Mutating an antibody Fv against an FAD synthase middle domain-containing protein

The target is an FAD synthase middle domain-containing protein from a Chloroflexota bacterium, possibly just one domain of it. Its site comprises two helical stretches and a short loop, where hydrophobic side chains lie among lysines and glutamates. Every structure and every statement about binding here comes from computation, not from experiment.

Target sequence: MYDYLEKGQVVHSSSFDIMVGESFFAKELEQIQNKFLDVDIGSYPFSRDEKYGATLVIRSTNEKNLGVCENLVKQMISETNHE

Starting Fv: VH: QVQLVQSGAEVKKPGASVKVSCKASGYTFTKYIMHWVRQAPGQGLEWMGEIITQKDIINYNEKFNTRVTMTRDTSTSTVYMELSSLRSEDTAVYYCVLILGAGFDPEDQYWGQGTTVTVSS VL: DIQLTQSPSFLSASVGDRVTITCSASTSVRPIEWYQQKPGKAPKLLIYTTDELQSGVPSRFSGSGSGTEFTLTISSLQPEDFATYYCHQRLYLPETFGQGTKLEIK

Structure prediction before any mutation:
Amino acid sequence: MYDYLEKGQVVHSSSFDIMVGESFFAKELEQIQNKFLDVDIGSYPFSRDEKYGATLVIRSTNEKNLGVCENLVKQMISETNHE
Amino acid sequence: QVQLVQSGAEVKKPGASVKVSCKASGYTFTKYIMHWVRQAPGQGLEWMGEIITQKDIINYNEKFNTRVTMTRDTSTSTVYMELSSLRSEDTAVYYCVLILGAGFDPEDQYWGQGTTVTVSS
Amino acid sequence: DIQLTQSPSFLSASVGDRVTITCSASTSVRPIEWYQQKPGKAPKLLIYTTDELQSGVPSRFSGSGSGTEFTLTISSLQPEDFATYYCHQRLYLPETFGQGTKLEIK
């Protein structure tokens, strides 16, 4: 809950790891983000066992739009990992 | 009911400018994406650019080489598209397209009625 | 810029026919929209996110595809389906449309 005026809304979230540095996906992720007025995408870089990547966290109170955004992000991850 | 009402038809000479308006009515919205799309007679659809109001972003199709300018007046819920240095190939119907939500959900998409711009010498 | 190439550019078919229109992209895209446009009217969204039907669109319309190849299928063509059809990608800037497929009913 953010504020008493927003009480009663459920924020749904999903997270996915991408195993490349932000320079490989930042522009596309921004383009995805810009197409959703009610979905927030956070990027949280990590370094593990000499590998670098980011955890992408997608949040929305709108489950339908969250699902659409998830599918776009998953496809981005799949295509970025192949290149 | 969301409606988009565009300004009326225009006849212009080559080298002039045209400014088309698109007013949203039926609701008060502060968060939206407005696109402009044009269609020359007997031709396909061409994207001109977009305003993403929540992020204060304007993206132009570089094909127009800075000839297009998009602006908005939030107090009147009106978006404008101005095309300068008009050429005969700019003769087209110009549409505004309003996106209110995900941008991929059809219930969030509304088209204006179109504005015919004719460029002739 | 991502080029979308539709095939065929013109199609003549009979009522009841199954019609397939293809959209080929110059690079991998996601997702694709399909529009129907009748003469003198603004385009109407039929399919969004590649394969989801817009509310009020008859179930004879369907979309599919991935990567660089996408299709719009009309399973049993009706007289009111005479129109021009456009594929559209809107995630990658500049947004682009296919050149259109004009469908005429015999």

Numbering runs sequentially along each chain and follows no antibody scheme. Binder residues are marked VH or VL, and all others are the target's. Each step mutates the baseline, the best design so far.

The first step mutates VH Phe104 to Arg in CDR-H3, where the phenyl ring rests against target Lys35, Phe36, Val68 and Leu72. Predicted binding is far worse than that of the baseline. The arginine cannot be placed reliably, but a charged group probably suits this largely hydrophobic patch poorly.

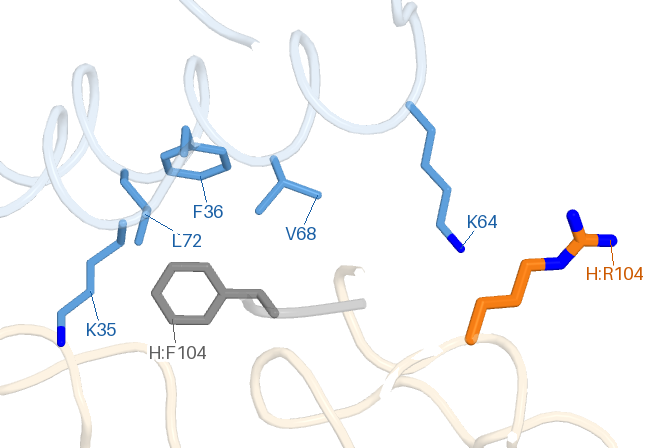
VH Phe104 to Arg, overlaid on the earlier pose near Lys35, Phe36, Val68 and Leu72, with the old side chain gray, the new one orange and target residues blue. These views use one predicted model apiece and draw its polar contacts as dashes; the description keeps to bonds found in a majority of the models.

The next step pairs VL Arg30 to Tyr with VL Pro31 to Tyr in CDR-L1. The arginine forms salt bridges with Glu28 and Glu79 and lies against Leu72 and Gln75, while the proline touches Leu72. Scoring suggests better binding, and the pair enters the baseline. VL Tyr30 hydrogen-bonds to both glutamates and retains the packing, while VL Tyr31 covers Val68 and Leu72 and hydrogen-bonds to Asn71. Nearby contacts shift, with VL Thr49 reaching Val68 and VH Phe104 leaving Phe36. Tyrosine plausibly suits this mixed polar and hydrophobic surface, although neither mutation can be credited alone.

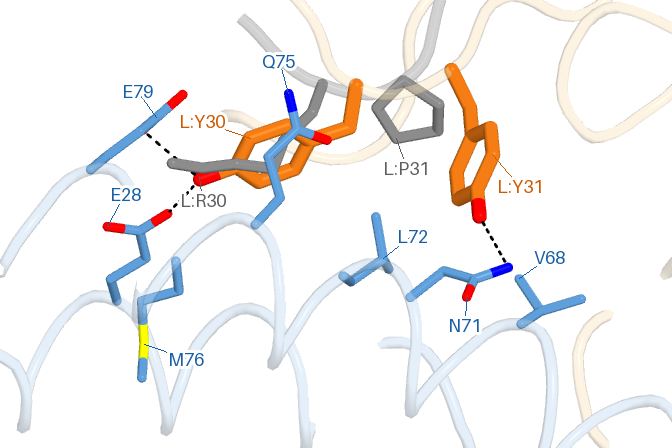
VL Arg30 to Tyr and VL Pro31 to Tyr, with target Glu28, Val68, Asn71, Leu72, Gln75 and Glu79.

Mutating VH Phe104 to Gly removes the ring, which now sits against Val68. Next to the baseline, this variant is predicted to bind worse. Glycine makes no lasting contact, and the backbone hydrogen bond between VH Gly101 and Leu37 is among the losses, though VH Ala102 gains one to Asn65. Reduced packing and a more flexible loop are likely causes.

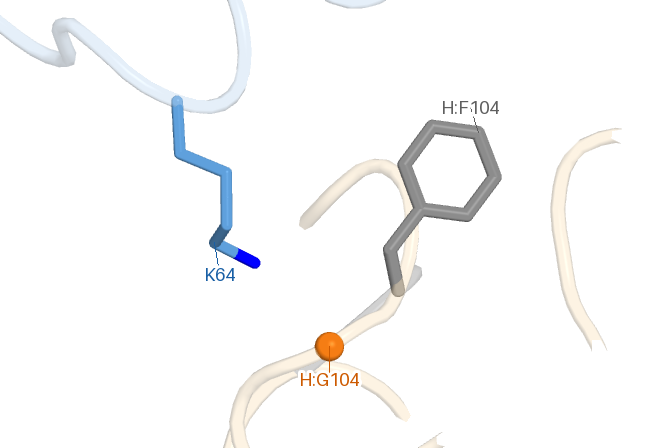
VH Phe104 to Gly, with the old binder overlaid on the new pose near target Lys64.

Also in CDR-H3, VH Ala102 to Ile enlarges a side chain that touches Phe36 and Asn65. Modelled binding is weaker than the baseline's. Isoleucine contacts Lys35 and Phe36, but the VH Gly101 bond to Leu37 and the VH Asp105 salt bridge to Lys64 disappear. The branched side chain may push the loop out of position.

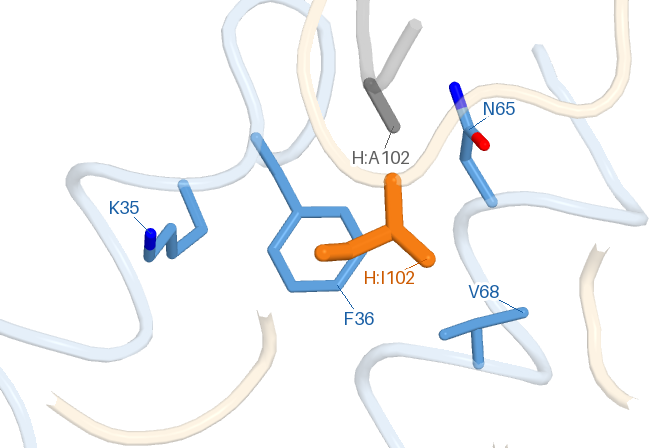
VH Ala102 to Ile, with target Lys35, Phe36, Asn65 and Val68.

In CDR-L2, VL Thr49 to Ser takes a methyl group from a residue lying against Val68. Scoring suggests much poorer binding. The serine has no dependable placement, so the value of that methyl for packing remains an inference.

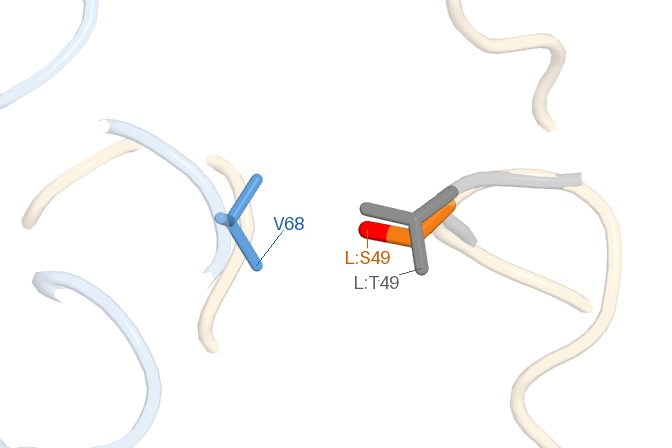
VL Thr49 to Ser, overlaid on the earlier pose beside target Val68.

Another step combines VH Phe104 to Gly with VH Gln109 to Asp in CDR-H3. The phenylalanine touches Val68, whereas the glutamine has no persistent partner on the target. The variant is expected to bind less well than the baseline. Neither new residue is positioned with confidence. The missing ring may again be responsible, and the aspartate's own effect is unclear.

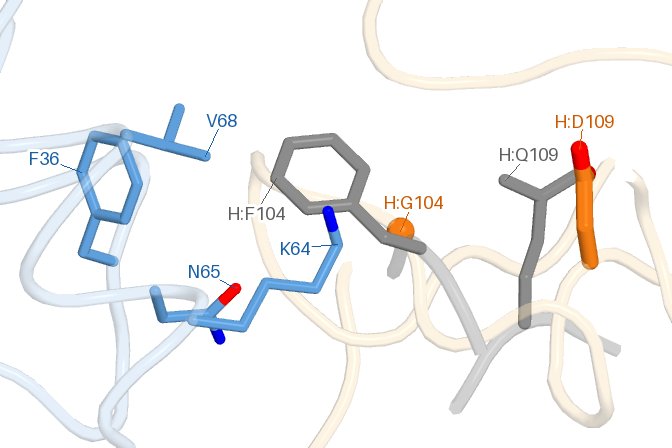
VH Phe104 to Gly and VH Gln109 to Asp, with target Phe36, Lys64, Asn65 and Val68.

VH Ile99 to Leu moves the branch point of a CDR-H3 side chain that only grazes Leu37. Computed binding falls below that of the baseline. Leucine is just as peripheral, but the VH Gly101 bond to Leu37 is lost, as is packing by VL Tyr31 on Leu72 and VL Thr49 on Val68. New contacts with Phe36 and Lys64 apparently do not compensate, suggesting an indirect effect through loop shape.

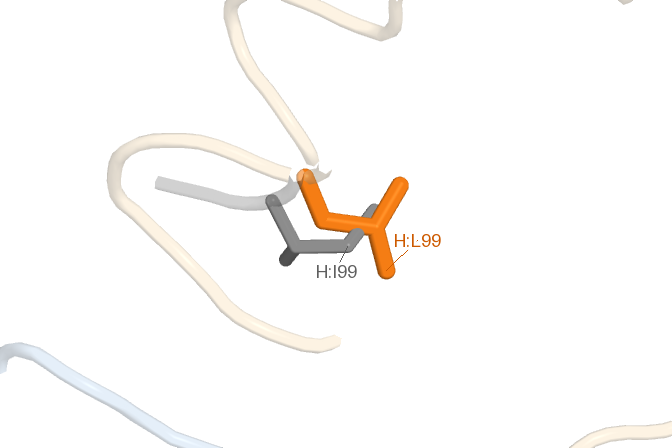
VH Ile99 to Leu, with no target residue near enough to draw.

VH Met34 to Leu alters a CDR-H1 residue with no stable target contact. Scoring suggests essentially unchanged binding, and the baseline is retained. Leucine also stays clear of the target, which fits the neutral result.

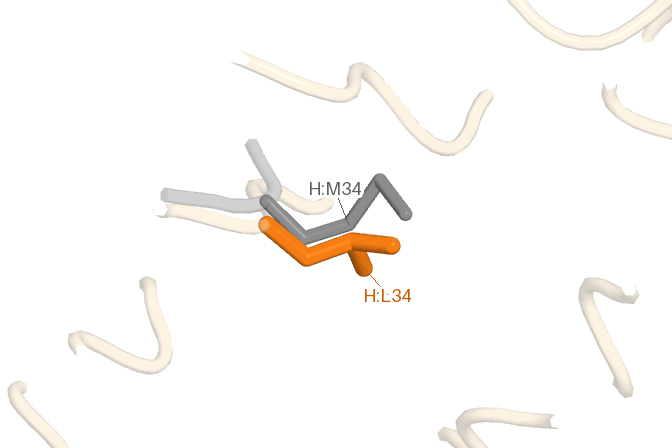
VH Met34 to Leu, with no target residue in drawing range.

In CDR-L3, VL Leu93 to His replaces a side chain that brushes Lys35. The variant is predicted to bind about as well as the baseline and is not carried forward. Histidine hydrogen-bonds to Lys35, perhaps adding little because that lysine already pairs with VH Glu50 and VL Glu95.

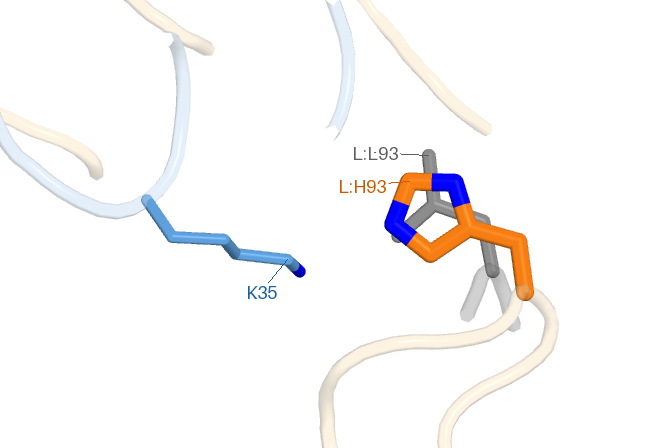
VL Leu93 to His, with target Lys35.

VH Ile52 to Asp changes a CDR-H2 residue that leans on Asn34. Predicted binding is far weaker than the baseline's. No trustworthy arrangement emerges for the aspartate. It may both forfeit packing and bring an unpaired charge into the interface.

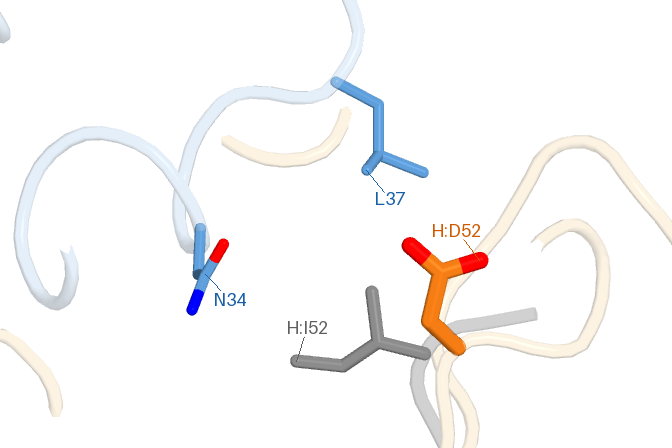
VH Ile52 to Asp, with target Asn34 and Leu37.

Back in CDR-L3, VL Tyr92 to Arg replaces a ring now in only marginal contact with Glu28 and Glu79. Scoring points to better binding, and this variant becomes the baseline. Arginine forms a salt bridge with Glu79, and VL Leu91 gains contact with Lys35, although VL Tyr31 loses its bond to Asn71. A long, positive side chain probably complements this acidic patch.

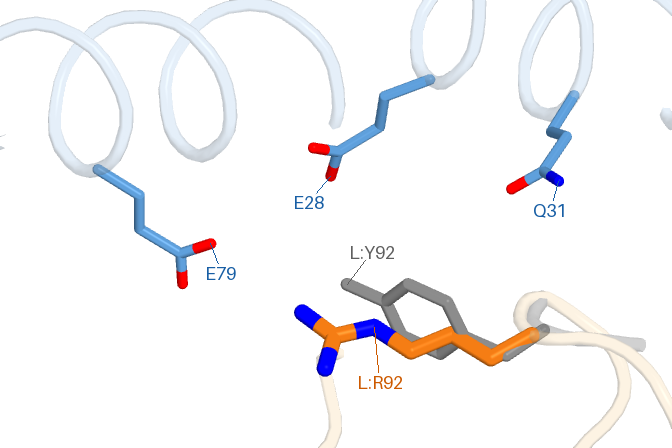
VL Tyr92 to Arg, with target Glu28, Gln31 and Glu79.

VL Thr49 to Asn puts an amide at the CDR-L2 position that contacts Val68. Compared with the baseline, the variant is modelled to bind far worse. Asparagine keeps no regular contact with the target. Taken with the serine result, this suggests that threonine's small, branched shape fits against the valine.

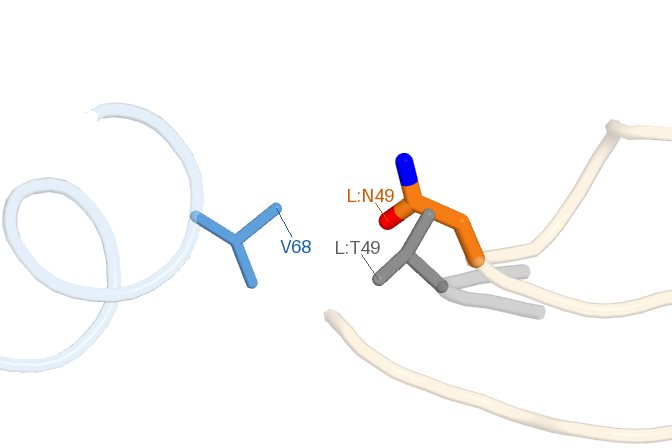
VL Thr49 to Asn, with target Val68.

In the same loop, VL Glu52 to Asn removes a charge from a residue with no sustained target contact. Computed binding is better than the baseline's, and the mutation is kept. Asparagine does not engage the target either, but VH Ile33 now touches Lys35, VL Tyr30 reaches Met76, and VL Arg90 hydrogen-bonds to the Lys35 backbone. Contacts at the mutated position do not explain the gain, which may be indirect.

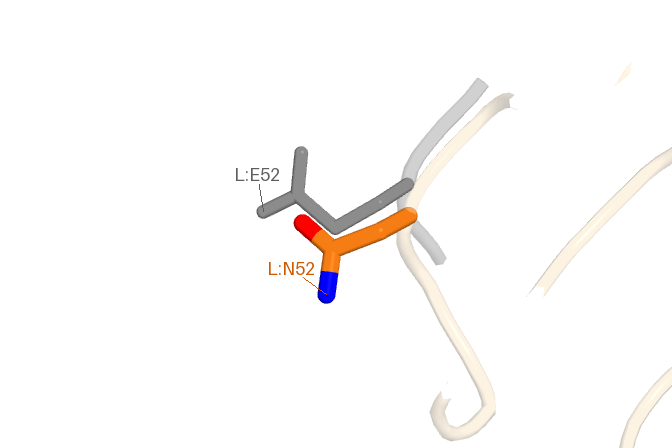
VL Glu52 to Asn, with no target residue close enough to show.

VH Ala102 to Ile is then applied to this baseline, in which the alanine touches Phe36. Scoring indicates much poorer binding. Isoleucine again meets Lys35 and Phe36 while the Leu37 backbone bond and the Lys64 salt bridge are lost, and VH Phe104 also loses a contact with Phe36. The recurrence supports the idea that space here is tight.

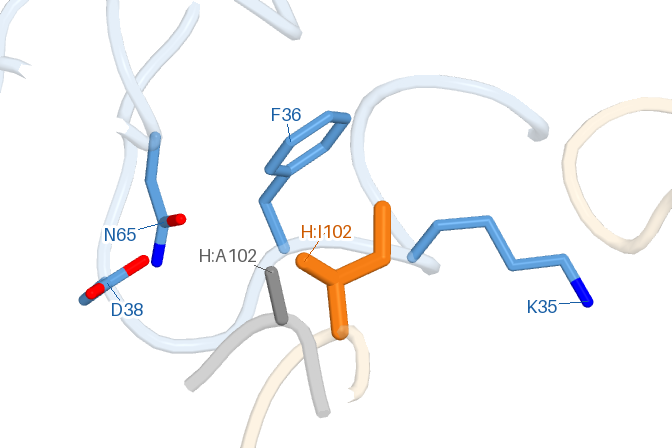
VH Ala102 to Ile, with target Lys35, Phe36, Asp38 and Asn65.

VL Arg90 to Tyr changes a CDR-L3 residue that lies along Lys35 and hydrogen-bonds to its backbone. Beside the baseline, the variant is expected to bind far worse. Tyrosine still contacts Lys35 but bonds to it through its own backbone, and VL Tyr48 picks up Lys64. Losing the arginine's side-chain bond may matter, though these modest changes hardly explain so large a drop.

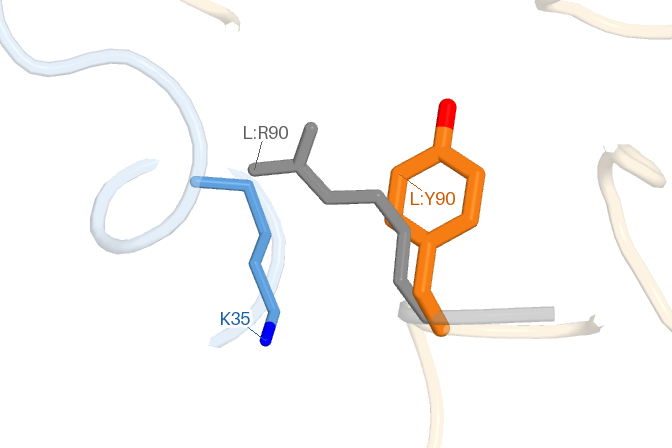
VL Arg90 to Tyr, with target Lys35.

VL Tyr30 to Phe removes the hydroxyl from a CDR-L1 residue that hydrogen-bonds to Glu28 and nestles against it, Leu72, Gln75 and Met76. Predicted binding is much worse than the baseline's. Phenylalanine retains only Gln75, through packing and a backbone hydrogen bond. The hydroxyl therefore seems to anchor the ring across the two helices.

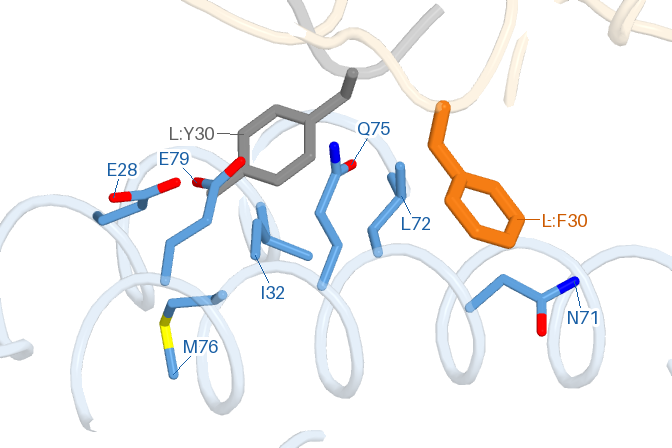
VL Tyr30 to Phe, with target Glu28, Leu72, Gln75, Met76 and Glu79.

The best design overall carries VL Arg30 to Tyr, VL Pro31 to Tyr, VL Glu52 to Asn and VL Tyr92 to Arg, with VH unchanged. It is predicted to bind far better than the starting Fv, with moderate confidence in the modelled interface.

Final Fv: VH: QVQLVQSGAEVKKPGASVKVSCKASGYTFTKYIMHWVRQAPGQGLEWMGEIITQKDIINYNEKFNTRVTMTRDTSTSTVYMELSSLRSEDTAVYYCVLILGAGFDPEDQYWGQGTTVTVSS VL: DIQLTQSPSFLSASVGDRVTITCSASTSVYYIEWYQQKPGKAPKLLIYTTDNLQSGVPSRFSGSGSGTEFTLTISSLQPEDFATYYCHQRLRLPETFGQGTKLEIK

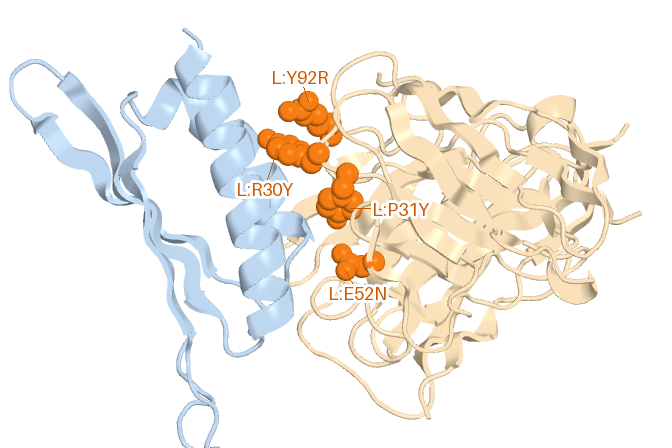
The final complex, with the target pale blue, the binder pale orange and side chains that differ from the start as orange spheres.

Along the target's helices, the predictions favor a hydroxyl-bearing ring at VL Tyr30, which bonds to Glu28 and covers Leu72, Gln75 and Met76, and a positive charge at VL Arg92, which pairs with both Glu28 and Glu79 in the final model. VH Phe104 and VL Thr49 supply aromatic and compact branched packing against Val68. VL Tyr31 adds contact with Leu72, though it is never tested alone, and neutral asparagine is preferred to glutamate at VL position 52.

Around the target's loop, the favored design keeps VH Ala102 small, the VH Gly101 backbone bonded to Leu37, and hydrophobic VH Ile52 against Asn34. VL Arg90 holds the backbone of Lys35, whose charge is met by VH Glu50 and VL Glu95, while VH Asp105 pairs with Lys64. The predictions argue against charge at VH positions 52 and 104, added bulk at VH Ala102, reshaping VH Ile99 or VL Thr49, tyrosine in place of VL Arg90, and removal of either the VH Phe104 ring or the VL Tyr30 hydroxyl.